Interviewer: What surface of the target does the binder cover?

Designer: The target is a putative quinol monooxygenase from Nocardia. The binder covers a largely hydrophobic helical patch edged with positive charges, plus an adjoining strand and part of a loop near the N-terminus. Every structure here is computed, as is every verdict on whether a swap strengthens, weakens or preserves binding.

Interviewer: The target sequence is: MSGIHHGPGSIHCLQAPHPVFGSRRDGIGEDRTFDEGVSVPYAVIARYRVAPEDTAVVRAALEKMRTHTLREPGNLLYILHTDPADPAIFTIYEQYADESGFEAHKNTPHFAEHILGTIFPRLTERVVSFGSVLD

The starting design, a 92-residue minibinder, is: NHHRPSKREMLEMLEELFEIAEELLREVDEDDRYARDQLRRLLRLIERLIERIRRSDDDRSDAEIRNDVEMIELLIFFIEYIRELMRRSRHE

In silico complex, binder last:
Amino acid sequence: MSGIHHGPGSIHCLQAPHPVFGSRRDGIGEDRTFDEGVSVPYAVIARYRVAPEDTAVVRAALEKMRTHTLREPGNLLYILHTDPADPAIFTIYEQYADESGFEAHKNTPHFAEHILGTIFPRLTERVVSFGSVLD
Amino acid sequence: NHHRPSKREMLEMLEELFEIAEELLREVDEDDRYARDQLRRLLRLIERLIERIRRSDDDRSDAEIRNDVEMIELLIFFIEYIRELMRRSRHE
């Protein structure tokens, strides 16, 4: 315990994501999961385009992201892809036990360092899609 | 009646975030080169998102709006990450 370091807040100083524009609070008391006894994974599909000269640095950052993300308790998989016709296009297929696992992922230090600090400034295009996994 | 932000509401939030980032850049220790670099990246990201949203059509899909909202939430987290970096630098 090192609170005497004027401690950087632990993880709890970075609260779970809160929707800035309100929609997330609307779920209190009204869980939209009606699969009694079974939840399905929450899927995230992210597509990034970069300038050709940034391809190597972005790929390296994504590989570091994969290493850290696979250790998150809420992550189920994190698969990196390139486009066979264009190495400057990356796709990341992600699954989380539920949506809160993805929200926690976005609040990790590795997300801030690699996604926000390294990858995002180099993106020319970013598209993200979400899904519930079908059996 | 759901809280789907308008283009104007998103731009107003982004302009506020830009002002916050500029203030942090004035506050950061000039010798803290990593935090200063991260703040310049943050300002660039905010500017690019403002430009993209200003150029977008008013008939944006729900998916496009969701992507923009998510990006704004990530920028808020990035600000907090940088504040933490600055606190650690002052106490190390």

Each mutant is compared with the parent sequence, meaning the best design so far. Does E70K enhance binding to the target?

Designer: No, it sharply reduces predicted binding. E70, on the binder's third helix, packs against target F102 and forms a salt bridge with target K106. With lysine there, the complex cannot be modelled reliably, plausibly because two positive charges now meet.

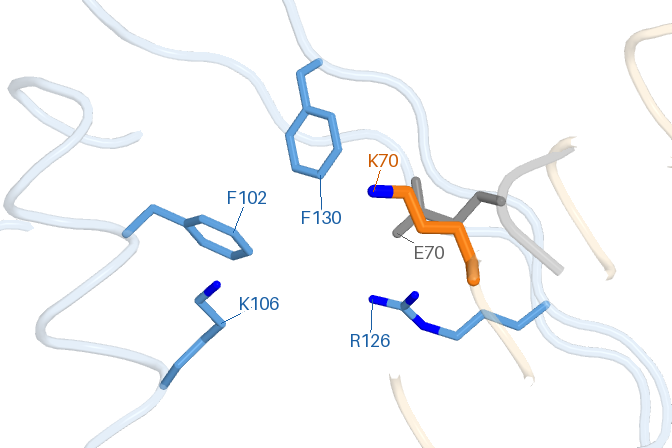
E70K near target F102, K106, R126 and F130, with the old side chain gray, the new one orange and target residues blue. The close-ups each come from a single predicted structure, whose polar contacts are dashed; the text goes by what most predictions agree on, which may be fewer bonds.

Interviewer: Does H3F hold onto the target as well as before?

Designer: Yes, about as well in the prediction. Neither histidine nor phenylalanine makes lasting contact from this loop at the binder's N-terminus. The binder shifts without benefit, and the parent sequence stays.

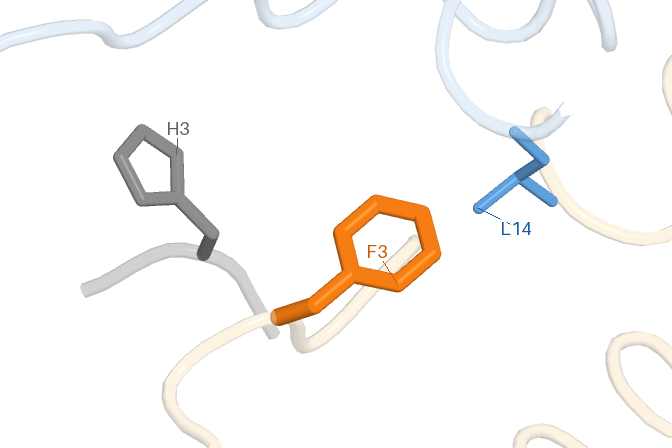
H3F with target L14, the old binder superimposed on the new pose.

Interviewer: Is it a worse binder after L74Y?

Designer: Yes, it is predicted to bind worse. L74, on the third helix, nestles among target K106, F111, L116 and F120. Tyrosine yields no dependable pose, perhaps because its larger, hydroxyl-tipped ring fits this greasy spot poorly.

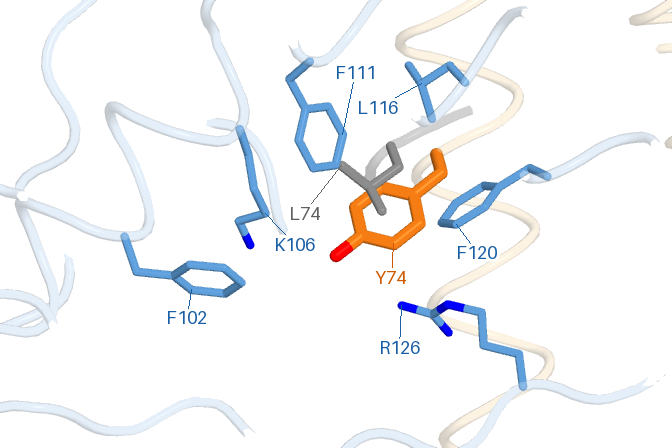
L74Y among target K106, F111, L116 and F120.

Interviewer: Does F78L enhance binding?

Designer: No, predicted binding is essentially unaltered. F78, a helical turn further along, rests on target L116 and G117. As the binder shifts, leucine meets target F120 and P121 instead. One hydrophobic contact seems to substitute for another, and F78 stays.

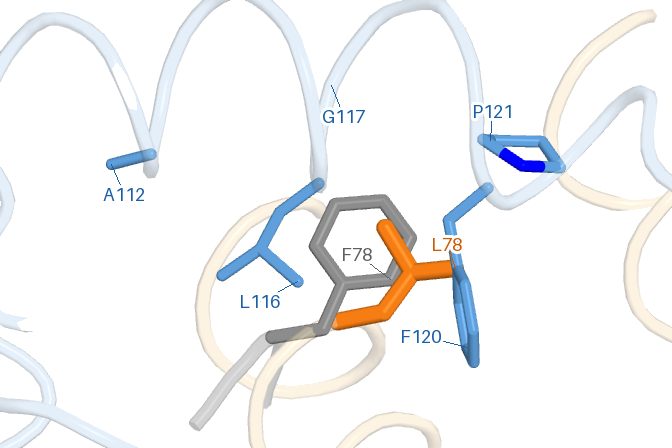
F78L with target L116, G117, F120 and P121.

Interviewer: Does E70S hold on as well as the parent sequence?

Designer: Yes, and far better, by prediction. Serine gives up the contacts with target F102 and K106, but hydrogen-bonds to R126 and packs against F130 on the target's strand. Binder L74 also reaches target R126, and binder Y81 reaches target L116. A small polar residue probably lets the helix settle against the strand, so that salt bridge is dispensable. This becomes the parent sequence.

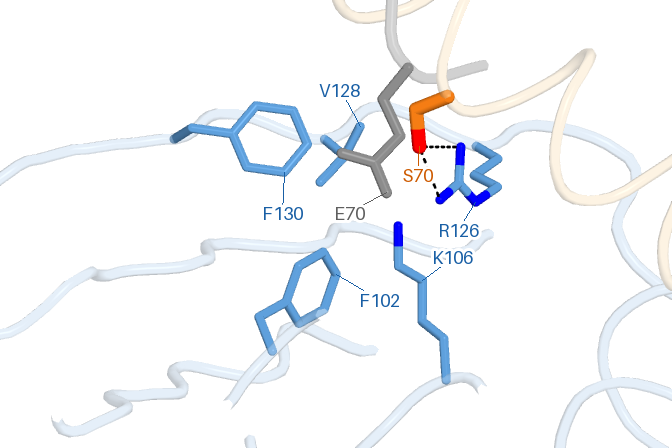
E70S with target F102, K106, R126 and F130.

Interviewer: Is it a worse binder after H2G+F77L?

Designer: No, it is predicted to bind better, and both swaps carry forward. Position 2, in the binder's opening loop, has no stable contact before or after. On the third helix, leucine 77 touches target K106 and L116, just as phenylalanine does. The pose moves, and hydrogen bonds from binder Q38 and R66 disappear. These contacts don't explain the gain, and neither swap can be credited alone.

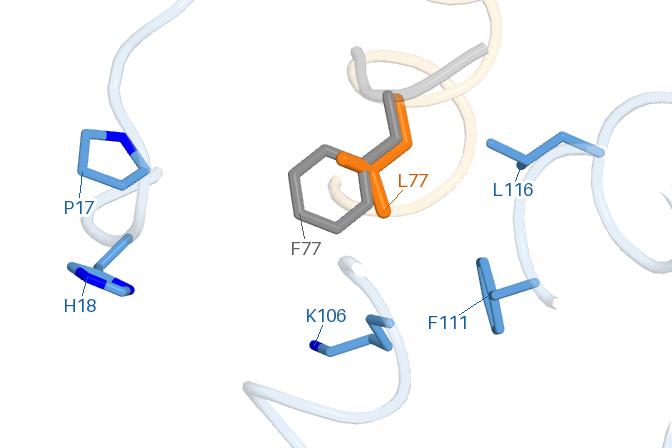
F77L with target K106, F111 and L116.

Interviewer: Does L75G enhance binding?

Designer: No, it reduces predicted binding. L75, on the third helix, leans against target F120, which glycine only grazes. Glycine also tends to destabilize helices. Binder L42 reaches F120 in the shifted pose, but apparently cannot compensate.

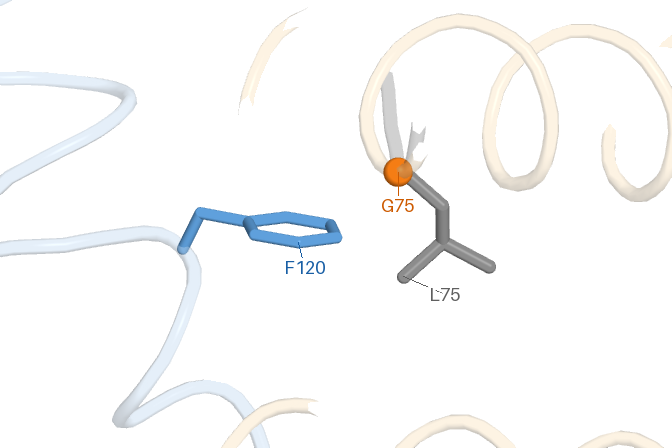
L75G beside target F120, the old binder superimposed on the new pose.

Interviewer: Does E73F hold on as well as before?

Designer: No, it is expected to hold on far less well. E73, also on the third helix, now supplies the salt bridge to target K106. Phenylalanine packs against that lysine and target F21, but offers no opposite charge, which is the likely cost.

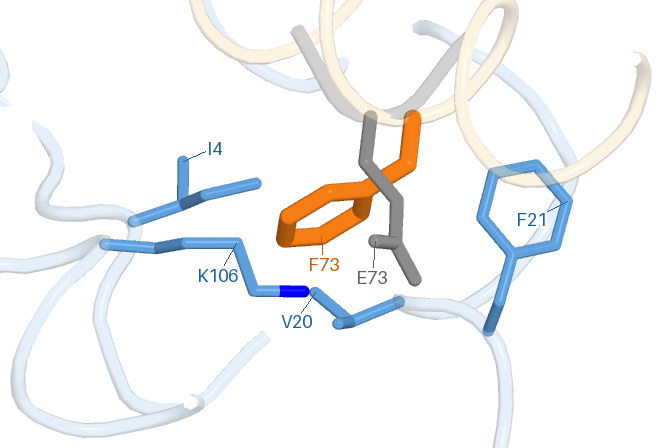
E73F with target V20, F21 and K106.

Interviewer: Is it a worse binder after R83D?

Designer: No, predicted binding is about the same. Late in the third helix, arginine brushes target I11, and aspartate sits more snugly against it. Neither has a charged partner on the target, which may be why the reversal is tolerated. R83 stays.

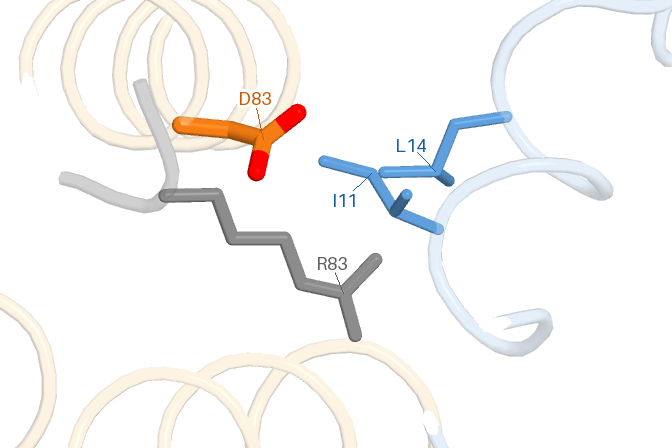
R83D near target I11 and L14.

Interviewer: Does N67I+E73F enhance binding?

Designer: No, predicted binding falls steeply. N67, early in the third helix, packs on target V127 and hydrogen-bonds to the backbone of target V128, while E73 pairs with target K106. Neither new side chain can make those polar interactions, and no reliable pose emerges. E73F is very damaging alone, so isoleucine's share is unclear.

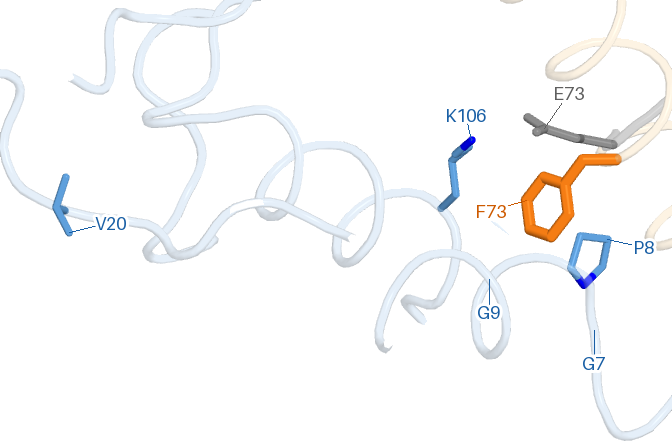
E73F near target V20 and K106.

Interviewer: With just N67F, does it hold on as well as the parent sequence?

Designer: No, far less well in the prediction, which finds no convincing arrangement. Asparagine's compact amide suits the exposed backbone of a strand. A phenyl ring cannot replace its bond to target V128, and may crowd target V127.

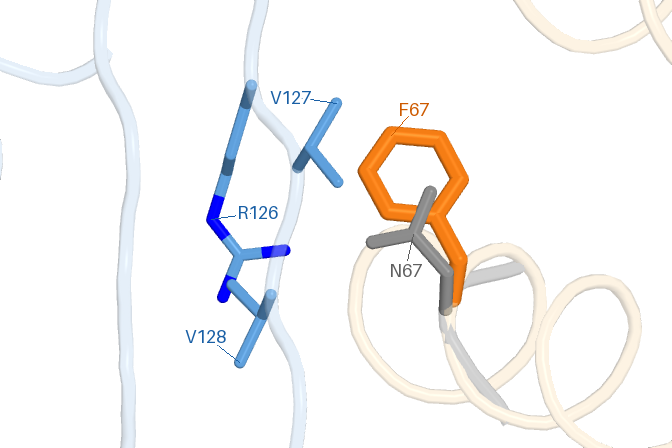
N67F beside target R126, V127 and V128, the mutant superimposed on the earlier design's pose.

Interviewer: Is it a worse binder after F78P?

Designer: Yes, it is predicted to be much worse. F78 now covers target L116, F120 and P121, and the proline mutant has no trustworthy pose. Since leucine is tolerated here in the starting design, the trouble is probably proline distorting the helix, more than the missing ring.

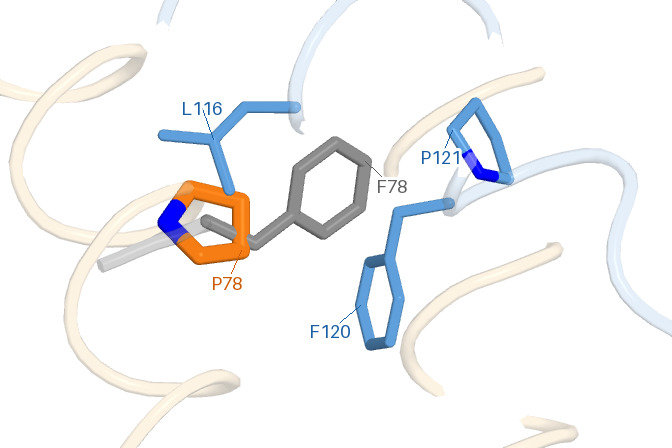
F78P beside target L116, F120 and P121, the mutant superimposed on the earlier design's pose.

Interviewer: Does N67Y+E80Y enhance binding?

Designer: No, it greatly reduces predicted binding. Tyrosine 67 packs on target R126 and V127, exchanging the backbone bond to V128 for one to R126. Further along the helix, position 80 goes from skimming target Q15 to packing on target L14. The swaps can't be separated, though the result fits N67F in suggesting that bulk at 67 is unwelcome.

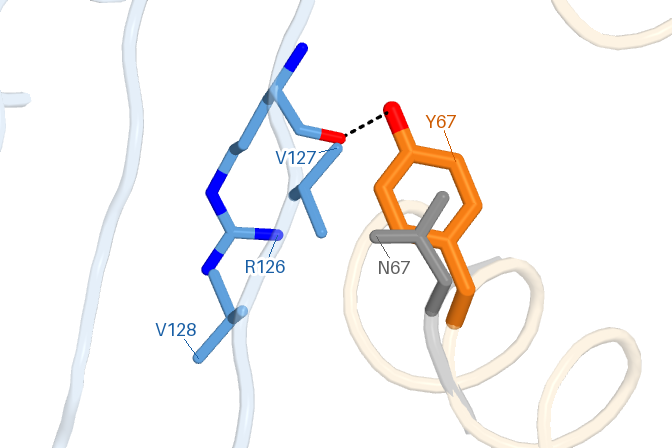
N67Y with target R126, V127 and V128.

Interviewer: Does M13E hold on as well as before?

Designer: Yes, and it is predicted to hold even better. M13, on the first helix, packs against target F21, whereas glutamate has no lasting partner. The binder shifts, and on its second helix Q38 and R48 gain hydrogen bonds to the backbone of target G117 and L123, respectively. Releasing the loop may let that helix sit better. This is the new parent sequence.

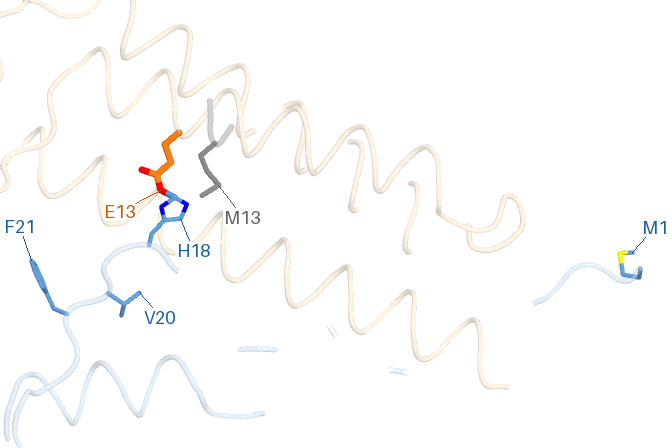
M13E near target H18, V20 and F21.

Interviewer: Is it a worse binder after E73D+L74V?

Designer: Yes, far worse in the prediction. Both swaps shorten a side chain. Aspartate keeps the charge but hardly reaches target K106, so the salt bridge goes. Valine retains target F120 but loses leucine's contacts with target F111 and R126. Binder Q38 loses its backbone bond too. Reach seems to matter, though either swap could be responsible.

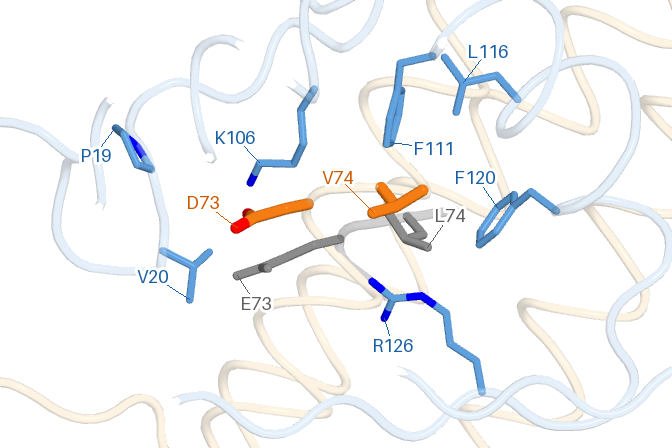
E73D+L74V with target K106, F111, F120 and R126.

Interviewer: Does Q38N enhance binding?

Designer: No, it strongly reduces predicted binding. Glutamine reaches from the second helix to the backbone of target G117. Asparagine has the same amide but is one carbon shorter, and merely grazes target P121. Binder R41 also loses its bond to the P121 backbone, so the shortening seems to unsettle this edge of the interface.

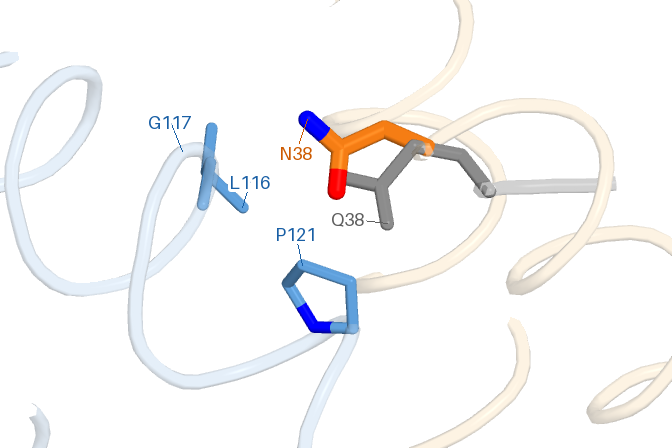
Q38N with target L116, G117 and P121.

Interviewer: Does Q38N+V69M hold on as well as the parent sequence?

Designer: No, it is predicted to hold on less well, though the drop is milder than with Q38N alone. Asparagine again misses target G117, and this time binder R48 loses its bond to target L123. On the third helix, V69 has no stable contact, while methionine reaches target F21, which may recover part of the loss.

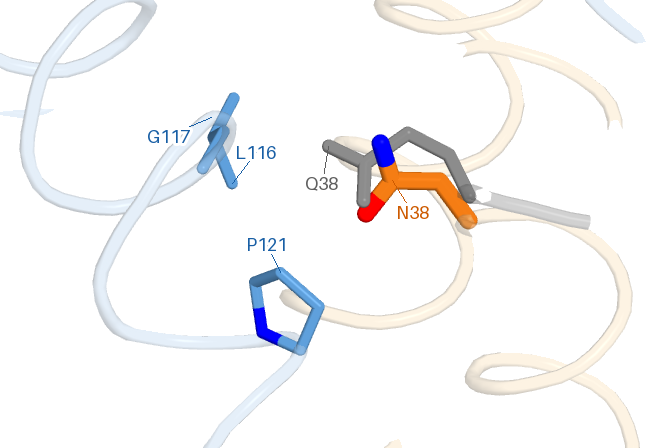
Q38N in the double mutant, near target L116, G117 and P121.

Interviewer: Is it a worse binder after I76T?

Designer: Yes, predicted binding is much worse. I76, on the third helix, only brushes target H18, and threonine brushes target P17 and H18, which explains little. But the pose shifts, and binder Q38 and R48 both lose their bonds to the target backbone. Isoleucine may help support the binder's own helical packing.

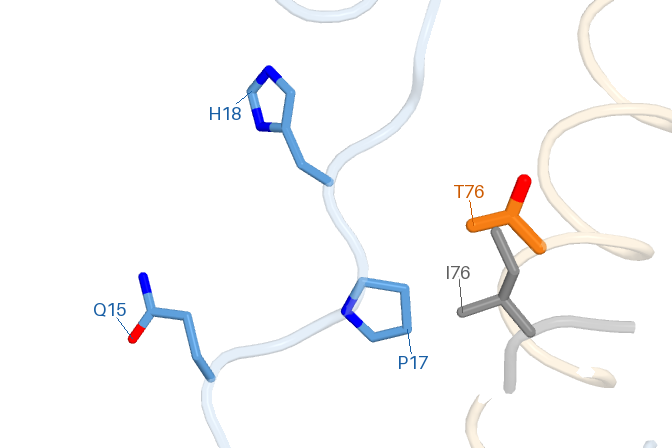
I76T near target Q15, P17 and H18.

Interviewer: Does L74Y+L77Q enhance binding?

Designer: No, it reduces predicted binding heavily. Tyrosine keeps leucine's contacts with target F111, F120 and R126, and adds target K106. Glutamine stays on target L116 and gains a hydrogen bond to the K106 backbone. Yet the binder shifts, and its R41 loses the bond to target P121. Added contacts need not mean a better fit. L74Y also hurts the starting design, but glutamine's part is unresolved.

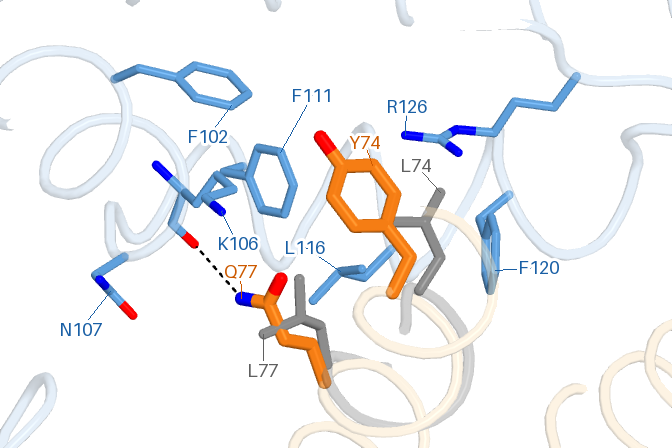
L74Y+L77Q with target K106, F111, L116, F120 and R126.

Interviewer: Which design comes out best overall?

Designer: The one carrying H2G+M13E+E70S+F77L. It is predicted to bind far better than the starting design, and its interface is modelled with confidence.

Its sequence is: NGHRPSKREMLEELEELFEIAEELLREVDEDDRYARDQLRRLLRLIERLIERIRRSDDDRSDAEIRNDVSMIELLILFIEYIRELMRRSRHE

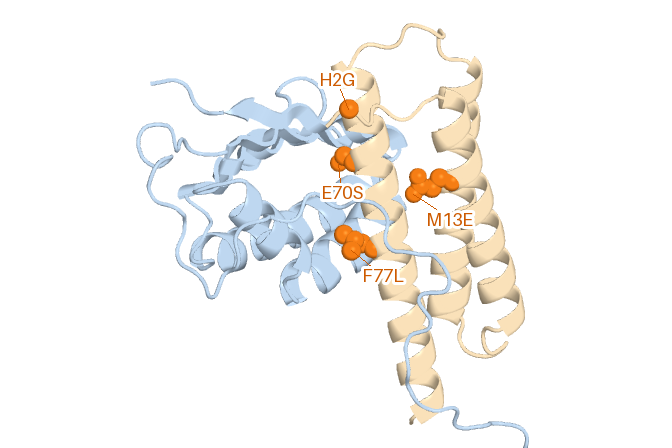
The final complex, with the target pale blue, the binder pale orange and side chains that differ from the start as orange spheres.

Interviewer: So what does this target want from a binder?

Designer: The predictions favor a hydrophobic center with precisely placed polar groups around it. Binder L45, M71, L74, L75, L77, F78 and Y81 cover the patch formed by target F111, A112, L116, F120 and P121. Leucine is preferred at 74 and 75, and either leucine or phenylalanine appears workable at 77 and 78.

Along the target's strand, they favor small polar residues: asparagine at binder 67 for the V128 backbone, and serine at 70 for R126. Target K106 is best met by a full-length glutamate at 73. From the second helix, binder Y34, Q38, R41 and R48 bond to the target backbone at G117, P121 and L123, with glutamine's length favored at 38. Contact with target F21 appears optional, and glutamate beats methionine at binder 13.

The predictions argue against lysine at binder 70, aromatic rings at 67 or 73, tyrosine at 74, and glycine at 75 or proline at 78 within the helix. They also caution against shortening side chains that just reach their partners, or assuming that a residue like I76 is free to change because it makes so little contact with the target.